# Substitutions in a nanobody against a CdiI immunity protein

The target was a CdiI immunity protein domain-containing protein from Mycobacteriaceae.

Target sequence: MSGFVRFIEDDWSWSSSMTRLLFDFLVDQLPEGHARSYIEELRDNNVMMLDLRDPSQDLIVAAIVDDFPRYLEGMDSNLRMSLQPGFTELLKLANSQHRHNQATTA

Starting nanobody, numbered sequentially rather than by an antibody scheme: QVQLQESGGGLVQAGGSLRLSCAASGSISGIYFMGWYRQAPGKEREFVAAIWRGGETIYRDSVKGRFTISRDNAKNTVYLQMNSLKPEDTAVYYCAALVLRGSKYKSYWGQGTQVTVSS

In silico complex, binder last:
């Protein structure tokens, strides 16, 4: 049924299919390293729970903010429209988290 | 390295209650969260509830208000109190733990415990 992405402001909770799509995007987008390995572990073992509250995970948050919108624009338009409400909420929360992370580390 | 043992499953009538337990043993330092997932025949495994090292919890919407996750740190055991059970809660319930060692995450799963809710 659902996967979860936890942000300081709120949790994003959507279907396991949408969460898997997000994880596939992140694995493809992130360079090899700790952030990518984290997503791979969650995806490959069907954990479907991603905690992004710690500013040390901002590489993942930044990928969502900066790169995910372009990824969505490349999708089939019917699929994109059906997924849009969930991804709009995801981007809202990710932007809020990214601003928090930058203020905390500044 | 981390072993998880579920217990407490069984057969119960709709409206009844069960309490599941998941005891963690082995190299338990670094457990980041523990949680419950369930899988009904012919369906994909789904998230039910989790508790973080800091004590925060999250629940799937369909179980909020009916299920409560809790932890006994002295026993390295997580509990799922399931009240107002419905036939659609019938599934094998799996305990999972996510462990952070150094900079790498690793997940561990129990063998599962059957919960059957009769109408």
């Amino acid at each position: 049924m659902s996967g979860f992405v936890r942000f300081i402001e709120d949790d994003w909770s959507w279907s396991s299919s949408m969460t898997r799509l997000l994880f596939d995007f992140l694995v493809d987008q992130l360079p090899e390293g700790h952030a990518r390995s984290y997503i791979e572990e969650l995806r490959d073992n069907n954990v479907m729970m991603l905690d992004l509250r710690d500013p040390s995970q901002d590489l993942i948050v930044a990928a969502i903010v900066d790169d995910f919108p372009r990824y969505l624009e490349g999708m089939d338009s019917n699929l994109r429209m059906s997924l849009q409400p969930g991804f709009t909420e995801l981007l809202k929360l990710a932007n809020s988290q990214h601003r928090h992370n930058q203020a905390t580390t500044a | 390295q981390v072993q998880l043992q579920e217990s407490g499953g069984g057969l119960v009538q709709a409206g009844g209650s069960l309490r599941l337990s998941c005891a963690a043993s082995g190299s338990i330092s670094g457990i980041y969260f523990m949680g419950w997932y369930r899988q009904a025949p012919g369906k994909e495994r789904e998230f039910v509830a989790a508790i973080w090292r800091g004590g925060e919890t999250i629940y799937r919407d369909s179980v909020k208000g009916r299920f409560t996750i809790s932890r006994d740190n002295a026993k390295n055991t997580v509990y799922l109190q399931m009240n107002s059970l419905k036939p659609e809660d019938t599934a094998v319930y799996y305990c999972a733990a996510l462990v952070l060692r150094g900079s790498k995450y690793k997940s561990y799963w129990g063998q599962g415990t059957q919960v059957t809710v009769s109408s």

All structures and binding outcomes here were computed predictions, not laboratory measurements.

## I to M at position 58

Against the starting design, I to M at position 58 in CDR2 was predicted to give a better binder. Methionine kept isoleucine's packing against target F4, D11 and M49 and also reached target R6, perhaps because it is longer and more flexible. Elsewhere, binder W109 gained contact with target V47 and a hydrogen bond to the backbone of target N45, while binder S103 lost its hydrogen bond to target H34. This variant became the running best.

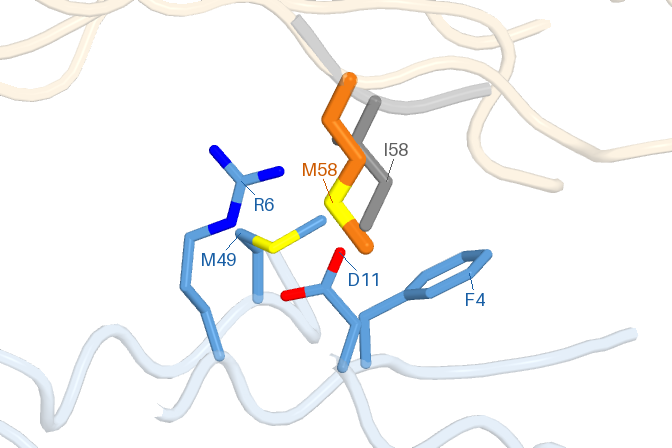
I to M at position 58 near target F4, R6, D11 and M49, with the old side chain gray, the new one orange and target residues blue. The close-ups each come from a single predicted structure, whose polar contacts are dashed; some don't hold up in repeat predictions, and the text doesn't count them.

## E to L at position 56

The variant with E to L at position 56 in CDR2 showed far poorer predicted binding. Glutamate had formed a salt bridge with target R53, which nonpolar leucine cannot make, and the model found no reliable placement for the binder.

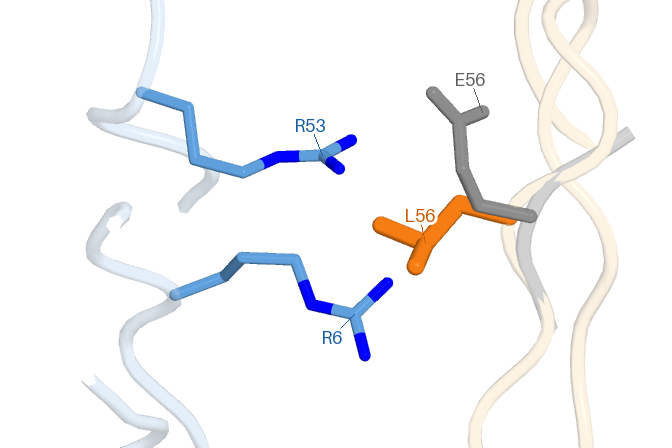
E to L at position 56, overlaid on the earlier pose, near target R6 and R53.

## S to G at position 103

For S to G at position 103 in CDR3, the model reported essentially unaltered binding. Serine had rested against target H34, whereas glycine only grazed it, suggesting that this packing contributed little. Serine was kept.

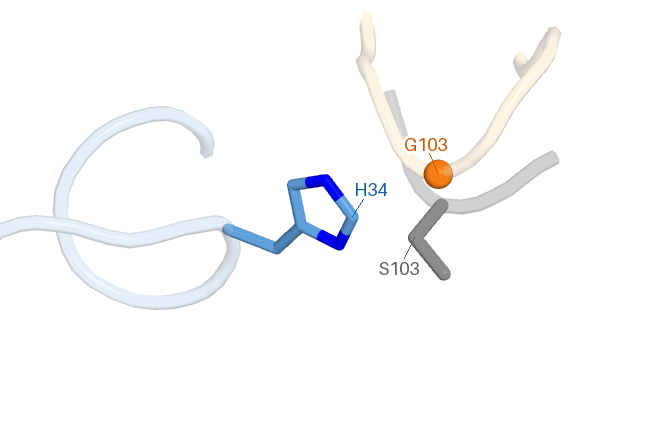
S to G at position 103 beside target H34.

## E to A at position 56

Against the running best, E to A at position 56 was predicted to leave a much poorer binder. Alanine removed the charge that had paired with target R53, and the complex became uncertain. Since alanine is small, crowding was an unlikely cause.

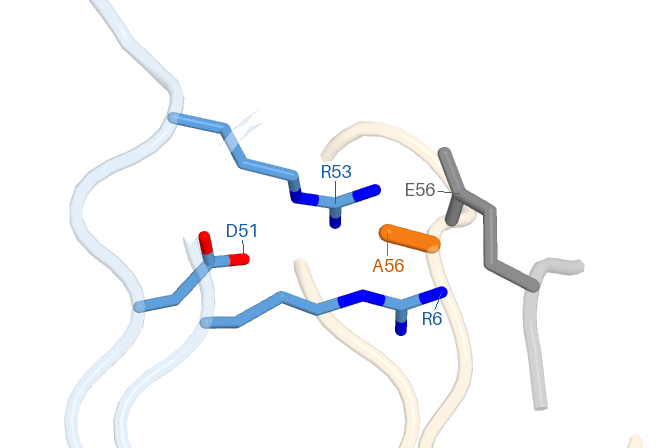
E to A at position 56 near target R6, D51 and R53.

## K to E at position 106

The variant with K to E at position 106 in CDR3 showed poorer computed binding. Both residues only brushed target E41, so direct contacts did not explain the result. Placing a negative charge near that glutamate may have introduced repulsion.

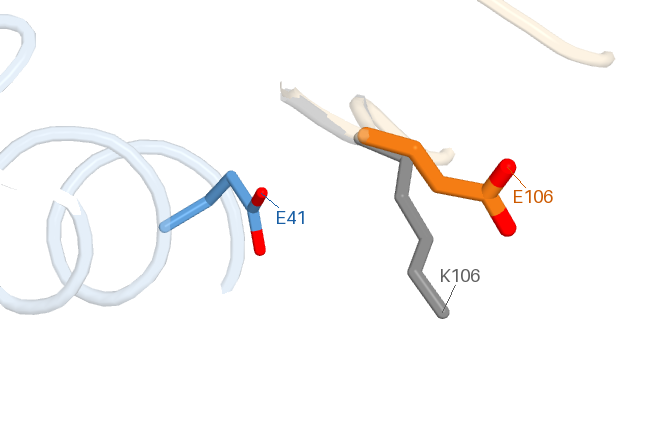
K to E at position 106 beside target E41.

## E to S at position 56

For E to S at position 56, the model reported impaired binding. Serine hydrogen-bonded to target R6 and R53 in place of the salt bridge, and binder W109 lost its bond to the backbone of target N45. The setback was smaller than with leucine or alanine, suggesting that a polar group partly compensated for the missing charge.

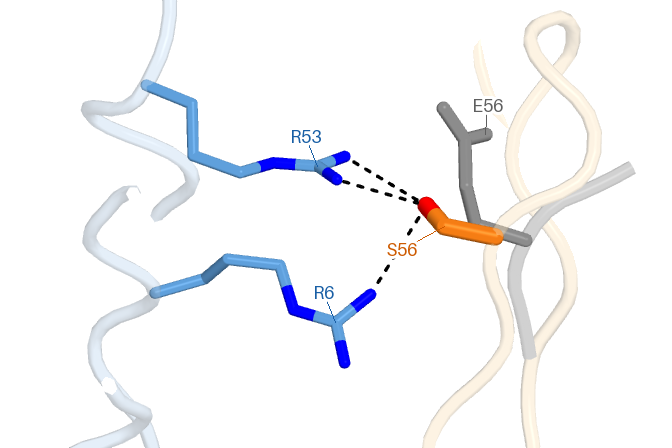
E to S at position 56 near target R6 and R53.

## S to Y at position 107

S to Y at position 107 in CDR3 was predicted to leave a far poorer binder than the running best. Serine had nestled against target E41, hydrogen-bonding through both backbone and side chain. With tyrosine no dependable arrangement emerged, possibly because the ring could not fit that close geometry.

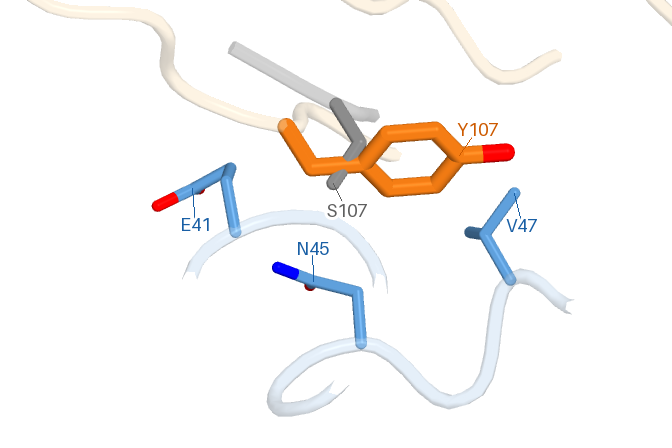
S to Y at position 107 near target E41, N45 and V47.

## K to V at position 104

The variant with K to V at position 104 in CDR3 showed better predicted binding. Lysine had made no consistent contact, and valine only skimmed target H34, so the contacts offered little explanation. Branched valine may have steadied the loop. This variant, carrying M58 and V104, became the running best.

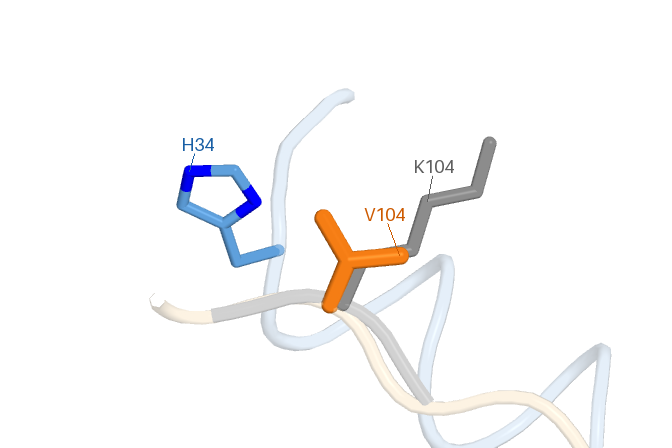
K to V at position 104 beside target H34.

## S to G at position 103, alongside V104

For S to G at position 103 in the new running best, modelled binding was again about the same. Serine's packing against target H34 gave way to a hydrogen bond from the glycine backbone, apparently an even trade. The substitution was not carried forward.

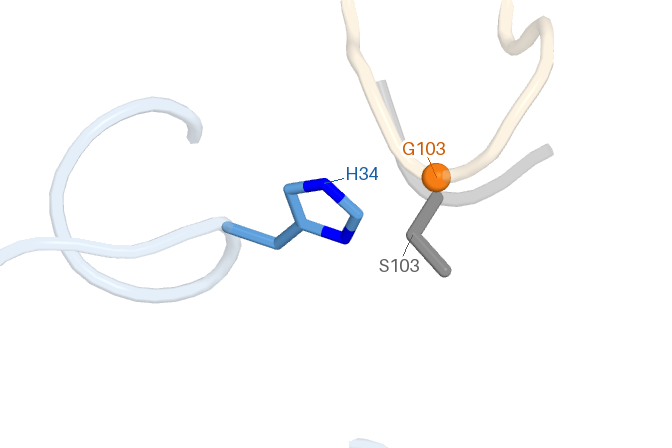
S to G at position 103 beside target H34.

## Y to V at position 105

Against the running best, Y to V at position 105 in CDR3 was predicted to give a much poorer binder. Valine still touched target Y38, but binder F33 lost contact with target V47. The broad tyrosine ring probably supported the loop against the target helix better than a short aliphatic chain could.

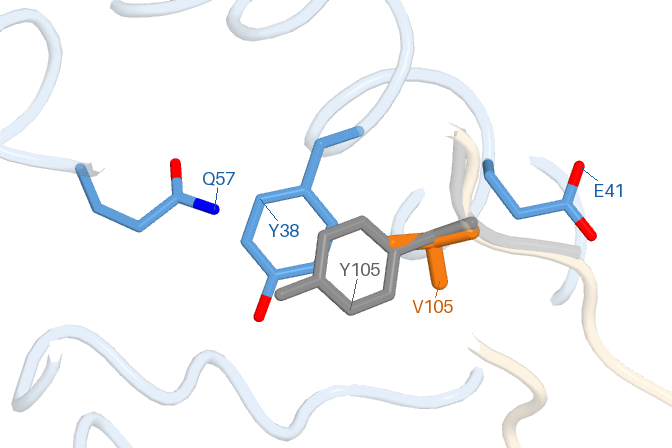
Y to V at position 105 near target Y38, E41 and Q57.

## W to Q at position 52

The variant with W to Q at position 52 in CDR2 showed far poorer computed binding. Tryptophan had lain against target R6 and M49 while hydrogen-bonding to target D51. Glutamine can donate a hydrogen bond but lacks the large flat surface, which may be why the binder could not be placed reliably.

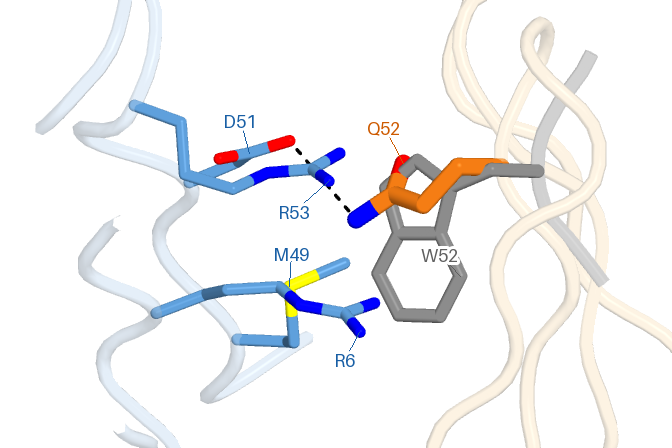
W to Q at position 52 near target R6, M49, D51 and R53.

## S to Q at position 107

For S to Q at position 107, the model reported severely impaired binding and no convincing complex. Although glutamine is polar, it was probably too long to reproduce serine's close hydrogen bonding with target E41.

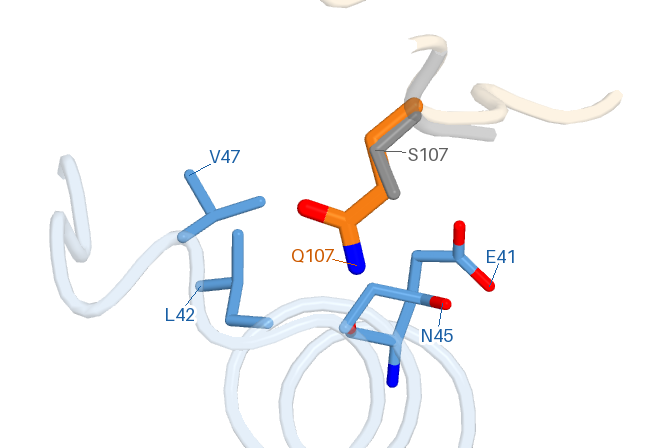
S to Q at position 107, overlaid on the earlier pose, near target E41, L42, N45 and V47.

## E to I at position 56

E to I at position 56 was predicted to leave a far poorer binder than the running best. Isoleucine could not pair with target R53, and the binder's position was left unresolved. As with leucine and alanine, a nonpolar group seemed ill suited to facing this arginine.

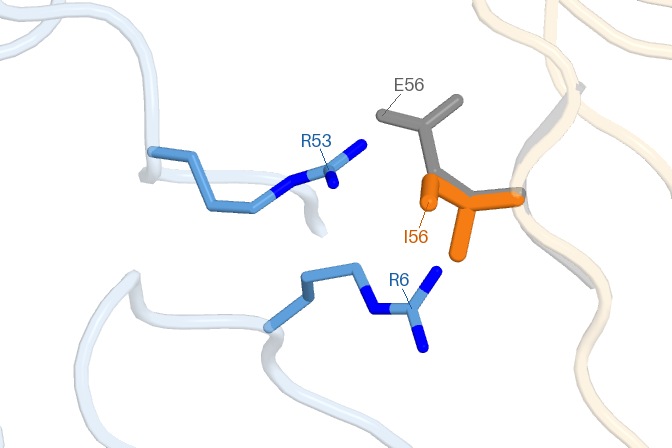
E to I at position 56, overlaid on the earlier pose, near target R6 and R53.

## Y to I at position 32

The variant with Y to I at position 32 in CDR1 showed roughly unchanged predicted binding. Tyrosine's hydrogen bond and packing with target D51 disappeared, and isoleucine found no lasting partner. Binder E44 and W109 lost hydrogen bonds to target S16 and N45, respectively, and binder S107 stopped packing against target E41. New hydrogen bonds from binder R45 to target N45 and N46 may have offset these losses. Tyrosine was kept.

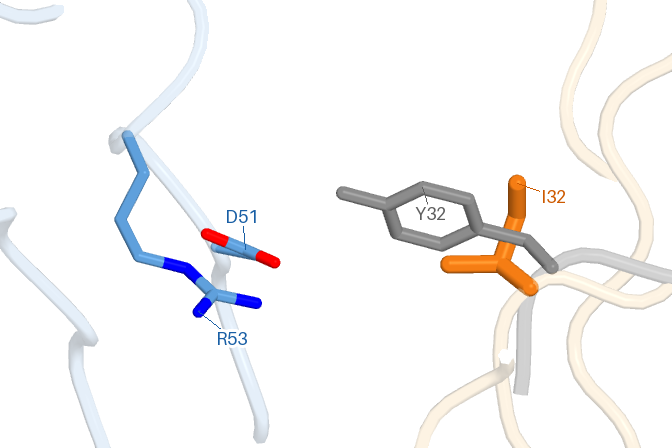
Y to I at position 32 near target D51 and R53.

## L to F at position 98

For L to F at position 98 in CDR3, the model reported greatly impaired binding. Leucine had sat against target L42 on a helix, whereas phenylalanine yielded no trustworthy complex. The larger, rigid ring may not have fitted there.

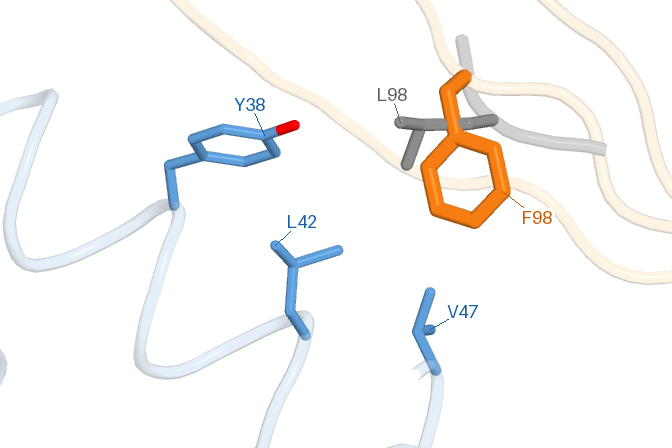
L to F at position 98 near target Y38, L42 and V47.

## L to I at position 98

Against the running best, L to I at position 98 was predicted to leave binding about the same. Packing shifted from target L42 to target V47, against which binder F33 and Y37 no longer packed, and the backbone of binder S107 gained a hydrogen bond to target N45. An aliphatic chain of equal size appeared tolerable, but leucine was kept.

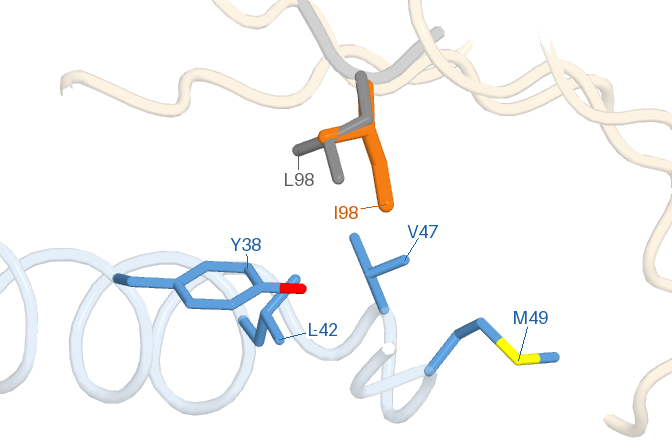
L to I at position 98 near target Y38, L42, V47 and M49.

## Y to I at position 105

The variant with Y to I at position 105 showed much poorer modelled binding. Without the tyrosine that had leaned on target Y38, the model could not settle on a complex. Together with valine, this suggested that hydrophobicity alone could not replace the ring.

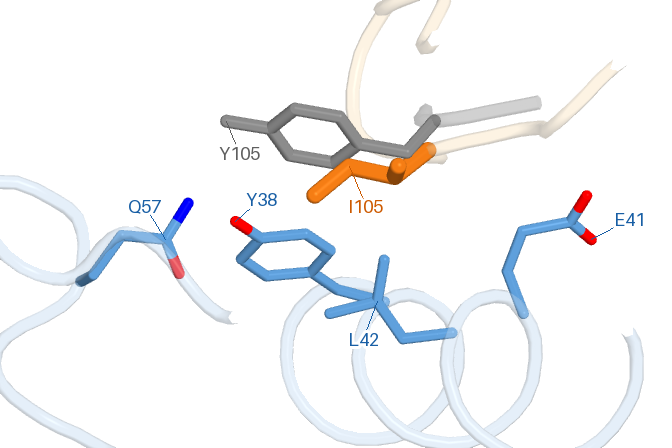
Y to I at position 105, overlaid on the earlier pose, near target Y38, E41, L42 and Q57.

## S to D at position 107

For S to D at position 107, the model reported sharply impaired binding, with the binder's placement in doubt. Aspartate put a negative charge where serine had bonded to target E41. Repulsion was plausible, though neutral tyrosine and glutamine had also fared badly, pointing to size as a shared problem.

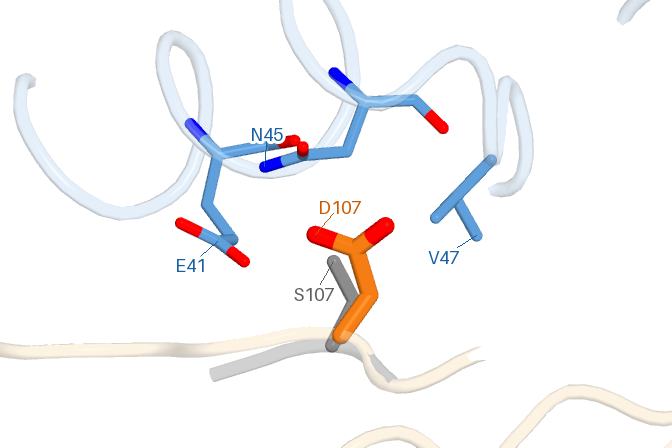
S to D at position 107, overlaid on the earlier pose, near target E41, N45 and V47.

## Y to D at position 32

Y to D at position 32 was predicted to give a poorer binder than the running best. Tyrosine's hydrogen bond and packing with target D51 were replaced by a close approach of like charges. Binder S107 also lost packing against target E41, and binder W109 its bond to the backbone of target N45. Since isoleucine had been tolerated, repulsion seemed a likelier cause than loss of the ring.

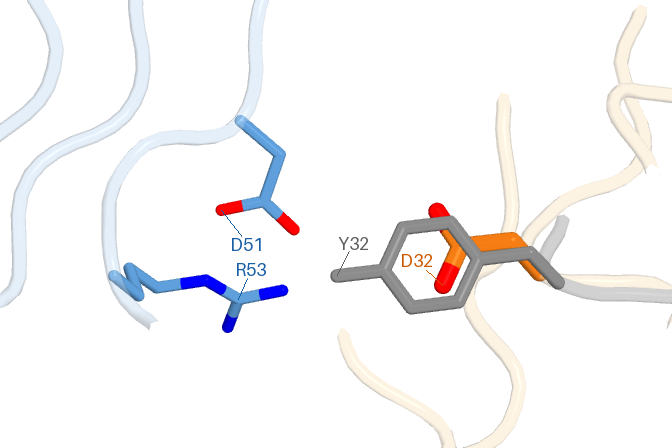
Y to D at position 32 near target D51 and R53.

## The final design

The overall best combined I to M at position 58 with K to V at position 104. It was predicted to bind far better than the starting design, with moderate confidence in the modelled interface.

Final sequence: QVQLQESGGGLVQAGGSLRLSCAASGSISGIYFMGWYRQAPGKEREFVAAIWRGGETMYRDSVKGRFTISRDNAKNTVYLQMNSLKPEDTAVYYCAALVLRGSVYKSYWGQGTQVTVSS

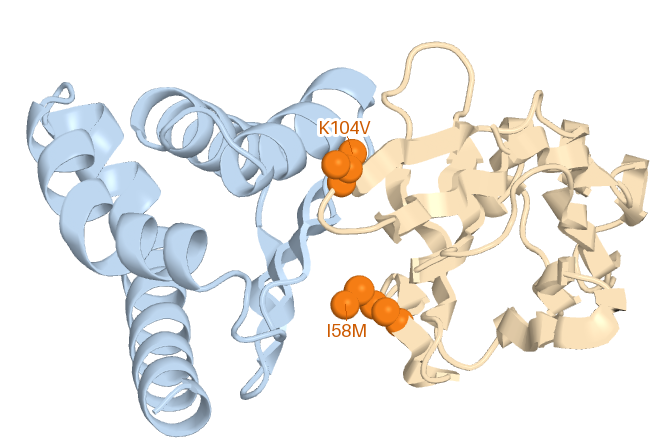
The whole final complex, with the target pale blue, the binder pale orange, and binder M58 and V104 as orange spheres.

## What this target wants from a binder

On and beside the target's strands, the predictions favored broad packing and complementary charge from CDR2. Binder W52 covered target R6 and M49 and bonded to target D51, flexible binder M58 spanned target F4, R6, D11 and M49, and acidic binder E56 paired with target R53. Binder F33, Y37, F47 and W109 added aromatic packing around target F4, V47 and M49, though they were never varied.

Along the helical surface, the predictions favored a CDR3 with a medium aliphatic residue at 98 near target L42, tyrosine at 105 against target Y38, and small, polar serine at 107 against target E41. Valine was preferred to lysine at binder position 104, while 103 tolerated glycine and 32 tolerated isoleucine.

In the binder, the predictions argued against losing the charge at 56, especially to a nonpolar residue, removing the rings at 52 or 105, enlarging 98 or 107, and placing acidic residues at 32, 106 or 107, near target D51 and E41.